User: A cysteine sits among the leucines and alanines of the first helix of my target, the HTH-type transcriptional repressor SmtB. What does this surface want from a 72-residue minibinder?

Target: MEALSTAADCLRALAHPVRIRMSQLLLHDRYTVGELAEDCGVLENVASEHLRLMQRCGFFTSEREGRRVYYRVAEPHLERLLDCIEGRFQSGKAK

Starting binder: SNNSIASLSKEQKDLIPEAFKLVIDHPKLLGKGKPHMVEDRIEDWLKRARKAGLSKQFIEVQEEALEEIEAQ

Co-folded model of the target and the binder:
Amino acid sequence: MEALSTAADCLRALAHPVRIRMSQLLLHDRYTVGELAEDCGVLENVASEHLRLMQRCGFFTSEREGRRVYYRVAEPHLERLLDCIEGRFQSGKAK
Amino acid sequence: SNNSIASLSKEQKDLIPEAFKLVIDHPKLLGKGKPHMVEDRIEDWLKRARKAGLSKQFIEVQEEALEEIEAQ
């Protein structure tokens, strides 16, 4: 898969209110499907579909602990992108 | 072509993170603010992306993503 085509797929994945909210939550902690569904105000099956999409894009990963599956951010650059929003924007120059 | 990161110019590479910021930081997506507050930034990005020769496919995905957010 070409890198620019992959970037386009990821851009498309982030253009959804539920997926952005999940990303913001997962930057601070890991969560189960049920916890994400509750916080986002959607049914668990809807949350699962969003999480699978974000996992296919490489933004999220999951990890089993006992009977529970936890999600967390996997893409190293997603944290920087979301931080830039809070800090206005990141210059192309090093600071 | 513009499909490989290694073949991208510096300007093209810089535009990709900016595309993500415009989506993530969109006032409509955050549930606050007025869409016109970002319109100038979107138009500036589109002009720069076209001038830099960024992939037409990528530019179209950005336009579609922003339109979908605006329709929310």
């Amino acid at each position: 898969m070409e890198a620019l085509s992959t970037a386009a797929d990821c851009l498309r994945a982030l253009a959804h209110p539920v997926r952005i909210r999940m990303s913001q939550l997962l930057l601070h902690d890991r969560y189960t499907v049920g916890e994400l569904a509750e916080d986002c105000g959607v049914l668990e099956n809807v949350a699962s579909e969003h999480l699978r999409l974000m996992q296919r894009c490489g933004f999220f990963t999951s990890e089993r602990e006992g009977r529970r599956v936890y999600y967390r951010v996997a893409e190293p650059h997603l944290e920087r992108l979301l931080d830039c929003i809070e800090g206005r924007f990141q210059s192309g120059k090093a600071k | 072509s513009n499909n490989s990161i290694a073949s991208l110019s510096k300007e093209q590479k810089d535009l990709i993170p900016e595309a993500f910021k415009l989506v993530i930081d969109h006032p409509k997506l955050l549930g606050k603010g007025k869409p016109h507050m970002v319109e100038d930034r979107i138009e500036d990005w589109l002009k720069r992306a076209r001038k830099a020769g960024l992939s037409k496919q990528f530019i179209e995905v950005q336009e579609e993503a922003l339109e979908e957010i605006e329709a929310q």

Model: Every structure and effect described here is computed, and none is measured. The starting binder has no reliably predicted position on the target.

User: Does Ser1→Asn/Pro27→Gln/Gln72→Trp make it a better or a worse binder?

Model: A better binder, by prediction, and this variant becomes the incumbent. Gln27, in binder helix 1, rests against target Ala15, His16 and Ile20, while Asn1 and Trp72 make no lasting contact. Removing a helix-straining proline plausibly helps, but the trial isolates no single substitution.

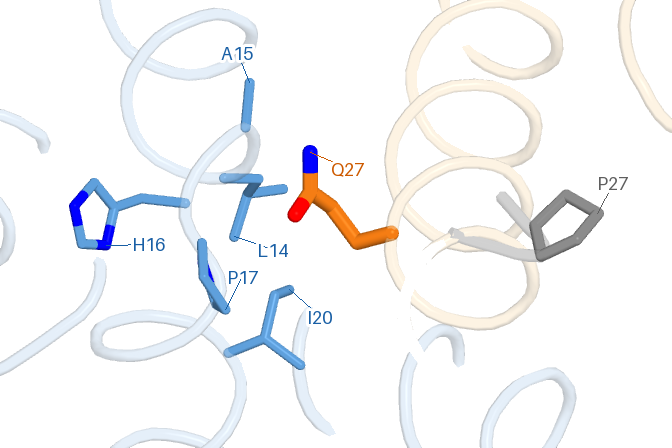
Pro27→Gln, with the old binder overlaid on the new pose, shows the old side chain in gray, the new in orange and target residues including Ala15, His16 and Ile20 in blue. Throughout, dashed lines are the polar contacts of just the one model drawn; the text goes by what most predictions agree on, which may be fewer bonds.

User: Summarise the binding consequence of Phe20→Val.

Model: Greatly reduced binding is predicted. Binder Phe20 nestles against target Cys10, Leu11, Leu14 and Leu81, whereas the variant has no dependable pose. Valine is probably too short to fill that hydrophobic space.

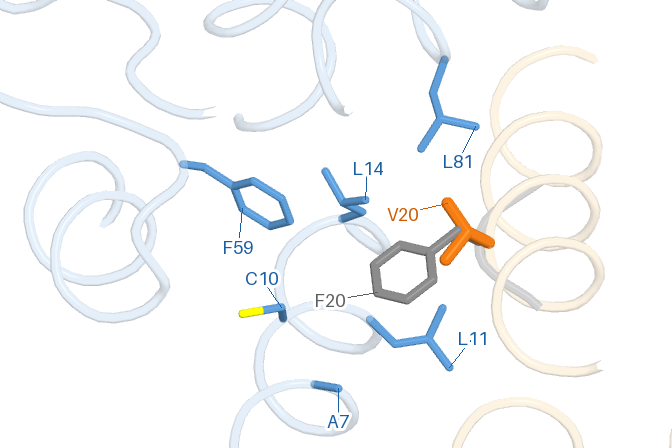
Phe20→Val is overlaid on the earlier pose beside target Cys10, Leu11, Leu14 and Leu81.

User: Is Ile24→Val expected to increase affinity?

Model: No, a large decrease is expected. Binder Ile24 meets target Ile20, Leu81, Leu82 and Ile85. Removing just one carbon leaves the docking uncertain, which suggests a close fit.

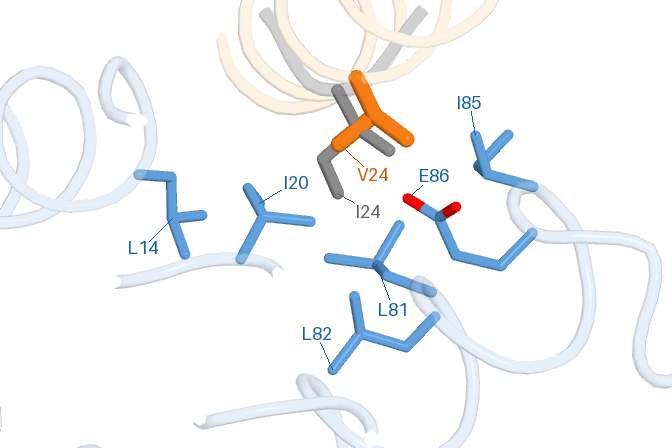
Ile24→Val is overlaid on the earlier pose among target Ile20, Leu81, Leu82 and Ile85.

User: Is the binder better or worse with Asn3→Met?

Model: Much worse, as modelled. Binder Asn3, in a loop, touches target Glu2 and Leu4 and forms a backbone hydrogen bond with Leu4. The variant cannot be placed reliably. Methionine has the same backbone, so the contacts leave this unexplained.

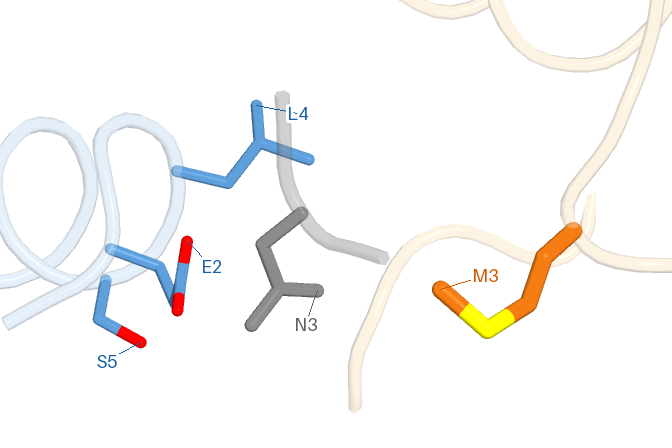
Asn3→Met is overlaid on the earlier pose near target Glu2, Leu4 and Ser5.

User: What does Phe20→Met/Gln57→Phe/Glu64→Tyr do to binding?

Model: Predicted binding falls sharply, with no trustworthy pose. Besides altering Phe20, this removes two polar links from binder helix 3: Gln57's hydrogen bond to target Ser5 and Glu64's salt bridge with target Arg12. The trial cannot apportion the blame.

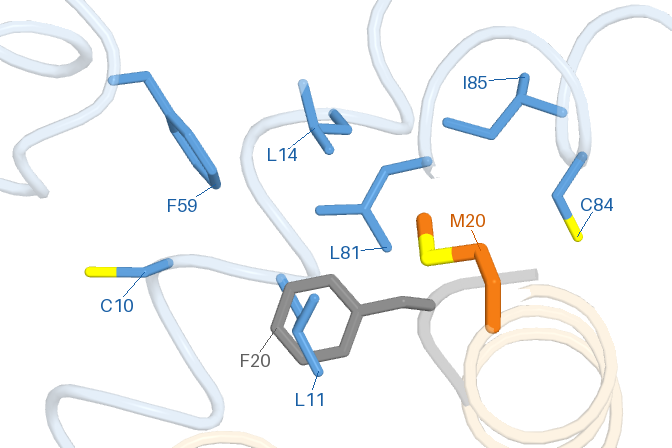
Phe20→Met appears with target Cys10, Leu11, Leu14 and Leu81.

User: Should Gln57→Thr/Val61→Gln raise affinity?

Model: No, a steep drop is expected. Binder Gln57 bonds to target Ser5 and binder Val61 leans on target Leu11 and Arg12, but the variant's placement is uncertain. Threonine may be too short, or glutamine too polar.

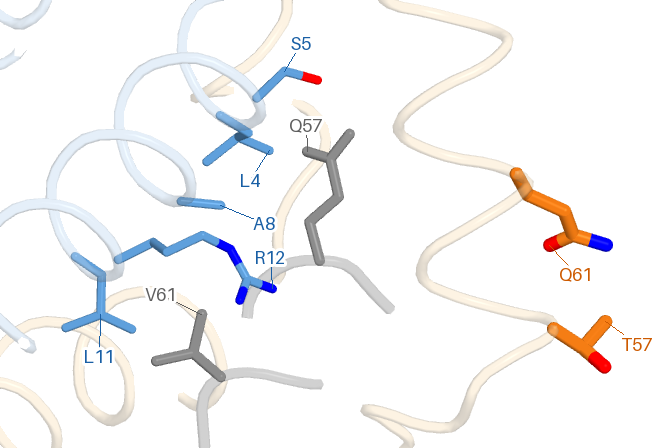
Gln57→Thr/Val61→Gln is overlaid on the earlier pose by target Ser5, Leu11 and Arg12.

User: Does Phe20→Val/Gln27→Trp/Glu64→Trp give a better or a worse binder?

Model: A far worse one, by prediction, without a convincing pose. It alters the Phe20 and Gln27 packing and removes the charge paired with target Arg12. Phe20→Val is very damaging alone and could suffice to explain this.

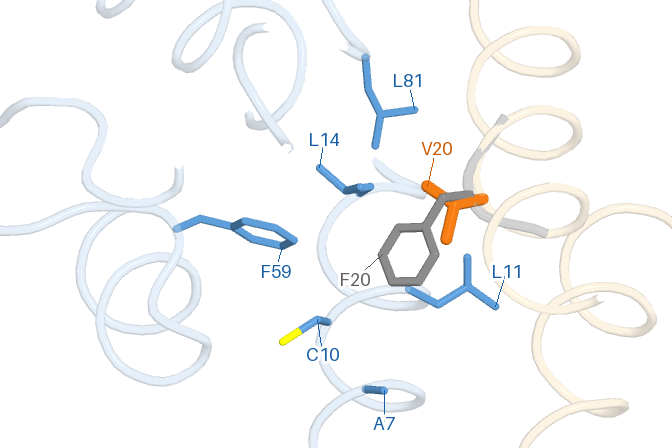
Phe20→Val is overlaid on the earlier pose near target Cys10, Leu11 and Leu14.

User: Summarise the effect of Asp25→Glu.

Model: Enhanced binding is predicted, and Glu25 joins the incumbent. Asp25 lies against target Ile85, which Glu25 only grazes, so contacts do not explain the gain. Glutamate's greater preference for helices may contribute.

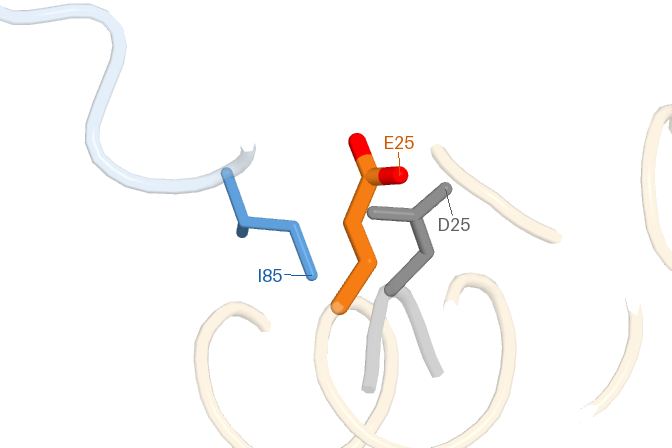
Asp25→Glu appears beside target Ile85.

User: Is Gln27→Tyr expected to strengthen binding?

Model: No, much weaker binding is expected. In this incumbent, Gln27 touches target Ile20, and with tyrosine the binder has no reliable position. A rigid ring may fit poorly where a slim, flexible side chain sits.

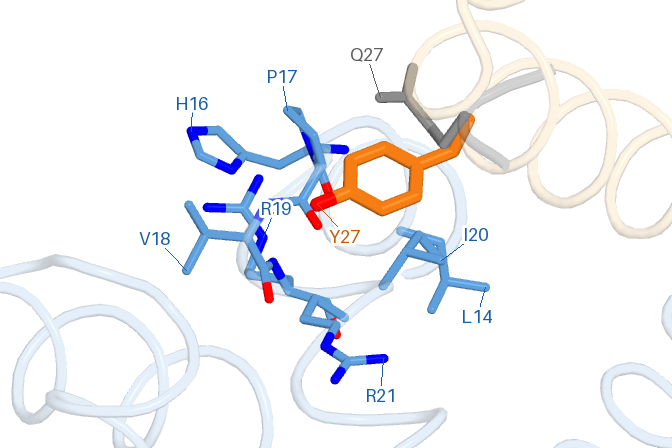
Gln27→Tyr is overlaid on the earlier pose near target His16, Pro17 and Ile20.

User: Better or worse with Phe20→Met/Glu64→Val?

Model: Far worse, as modelled, and the docking is uncertain. Phe20's ring no longer meets target Cys10, Leu11 and Leu14, and valine cannot form a salt bridge with target Arg12. Either substitution could be responsible.

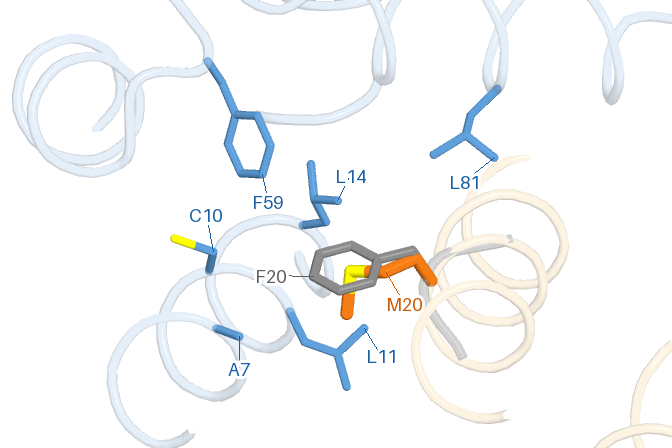
Phe20→Met is overlaid on the earlier pose beside target Cys10, Leu11 and Leu14.

User: What is the consequence of Lys28→Ile?

Model: Greatly enhanced binding is predicted, and Ile28 is carried forward. Lys28 contacts target Ile85, while Ile28 reaches both Ile85 and Phe89. Elsewhere, binder Glu25 gains a salt bridge with target Arg88, and binder Gln27 and Leu29 meet target Pro17 and Phe89, respectively. Replacing a charge with a hydrophobic side chain probably seats the helix better on this nonpolar patch.

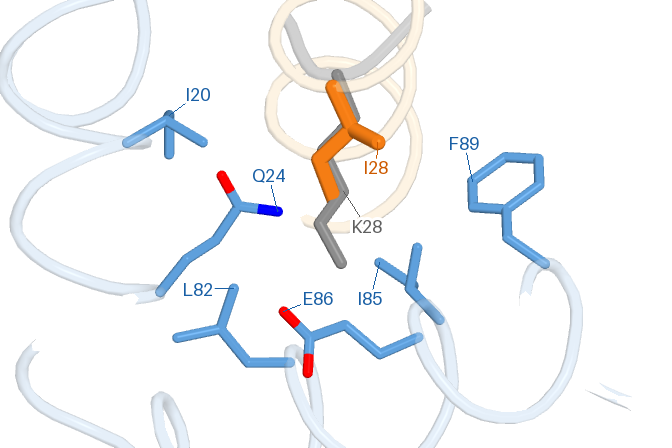
Lys28→Ile appears with target Ile85 and Phe89.

User: Should Phe20→Met alone increase affinity?

Model: No, little change is expected, and the incumbent keeps Phe20. The ring contacts target Cys10, Leu11 and Leu14, while methionine meets Leu14, Phe59, His77, Leu78 and Leu81. Unlike valine, it seems long enough to fill the space. This casts suspicion on its earlier companion substitutions, notably at Glu64, although those trials lack Ile28.

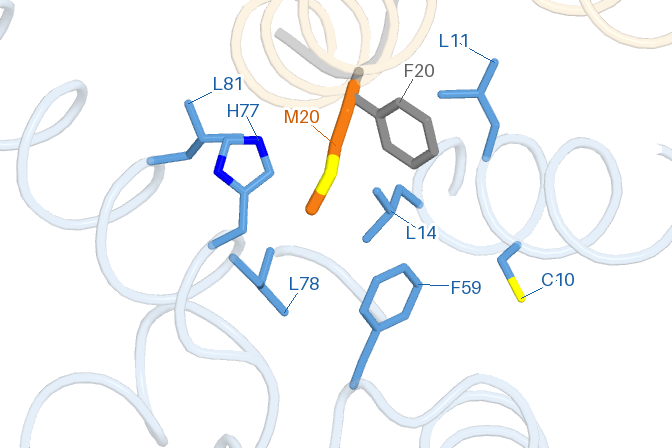
Phe20→Met appears among target Leu14, Phe59, His77, Leu78 and Leu81.

User: Does Gly31→Met/Ser55→Pro make a better or a worse binder?

Model: A better one is predicted, and both enter the incumbent. Neither old residue has a consistent target contact. Met31 now covers target Pro17 and Ile20, Pro55 skims target Leu4, and binder Phe58 also gains contact with Leu4. Added hydrophobic packing is a likely reason, though neither substitution is tested alone.

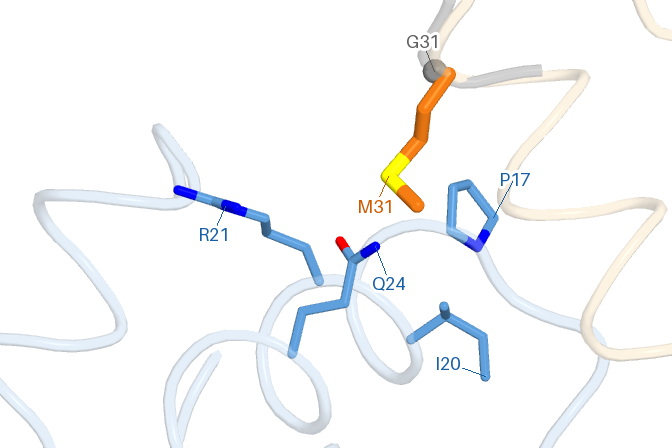
Gly31→Met appears near target Pro17, Ile20, Arg21 and Gln24.

User: How does Ile5→Leu/Lys21→Glu/Met31→Gln affect binding?

Model: Predicted binding is essentially unaltered, so the incumbent stays. Binder position 5 shifts from target Glu2 and Leu4 to Leu4 and Ala7. Position 21 exchanges contact with target Leu81 and a like charge near Arg88 for a salt bridge with that arginine. Position 31 trades its packing for a hydrogen bond to target Gln24. Gains and losses may cancel.

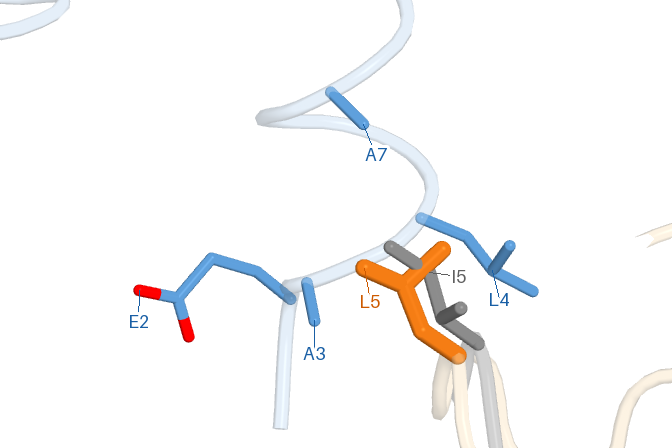
Ile5→Leu appears beside target Glu2, Ala3, Leu4 and Ala7.

User: Is Glu25→Arg expected to increase affinity?

Model: No, comparable affinity is expected, and Glu25 remains. Arginine gives up the salt bridge with target Arg88 and only brushes Ile85, while binder Lys32 leaves target Phe89. Possibly compensating, binder Ile5 gains a backbone hydrogen bond with target Glu2, and binder Arg41 no longer sits near Arg88. That salt bridge appears dispensable.

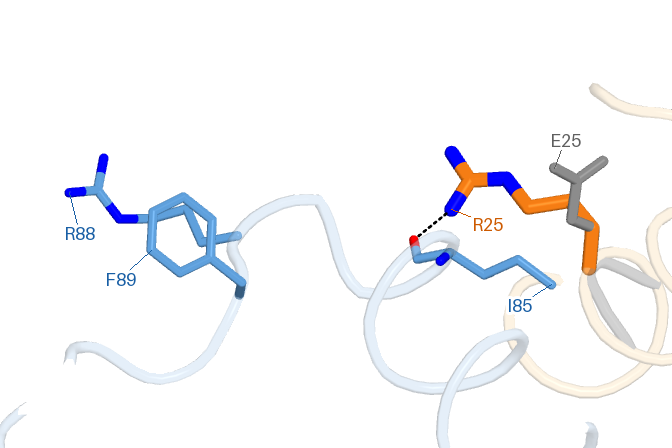
Glu25→Arg appears with target Ile85, Arg88 and Phe89.

User: Is the binder better or worse with Ile24→Leu/Leu29→Ile?

Model: Much worse, by prediction, so neither is kept. Leu24 retains target Leu14, Leu81 and Ile85 but swaps Ile20 for Leu78, and position 29 still touches target Phe89. Binder Met31 and Lys32 lose target Pro17 and Phe89, respectively. Altered branching at either position may shift the helix.

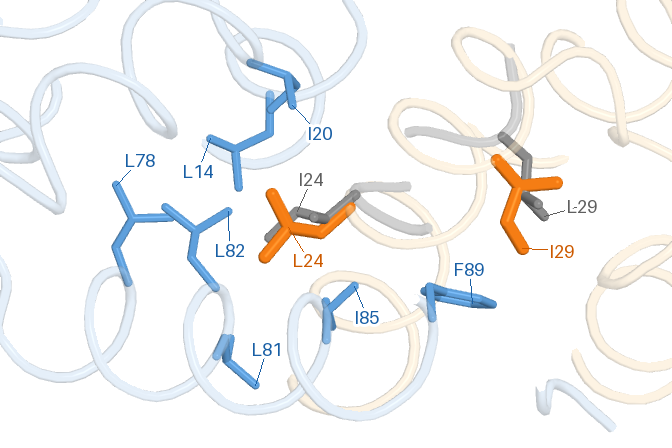
Ile24→Leu/Leu29→Ile appears among target Leu14, Ile20, Leu78, Ile85 and Phe89.

User: Which design ranks highest overall?

Model: The incumbent, carrying Ser1→Asn/Asp25→Glu/Pro27→Gln/Lys28→Ile/Gly31→Met/Ser55→Pro/Gln72→Trp. It has a confidently modelled interface and is predicted to bind far better than the start.

Final binder: NNNSIASLSKEQKDLIPEAFKLVIEHQILLMKGKPHMVEDRIEDWLKRARKAGLPKQFIEVQEEALEEIEAW

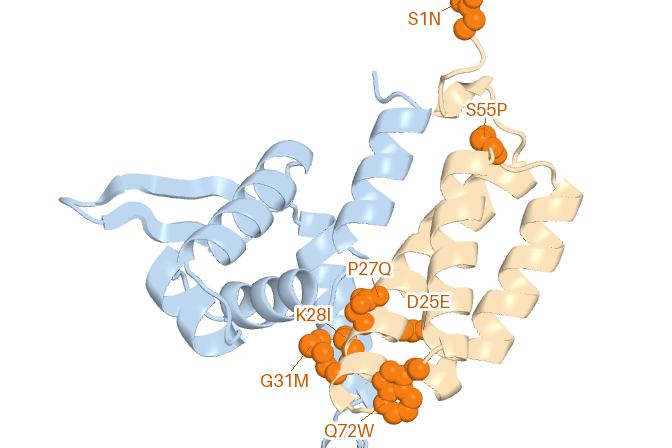
The final complex shows the target in pale blue and the binder in pale orange, with side chains that differ from the start as orange spheres.

User: So what does this target want from a binder?

Model: The predictions favor a hydrophobic face on binder helix 1, against target Leu11, Leu14, Ile20, Leu81, Ile85 and Phe89. That means phenylalanine or methionine at binder position 20 and isoleucine at 24 and 28. Gln27 and Met31 suit the patch around target Pro17, though their gains come only in combined substitutions. At the edges, the predictions favor keeping binder Asn3 by target Leu4 and, less certainly, binder Gln57, Val61 and an acidic Glu64 along the target helix bearing Arg12. Charge pairing with target Arg88 seems optional.

They disfavor valine at binder position 20 or 24, tyrosine at 27, lysine at 28, methionine at 3, and the paired exchange of leucine and isoleucine at 24 and 29. Side-chain length and shape appear to matter alongside hydrophobicity.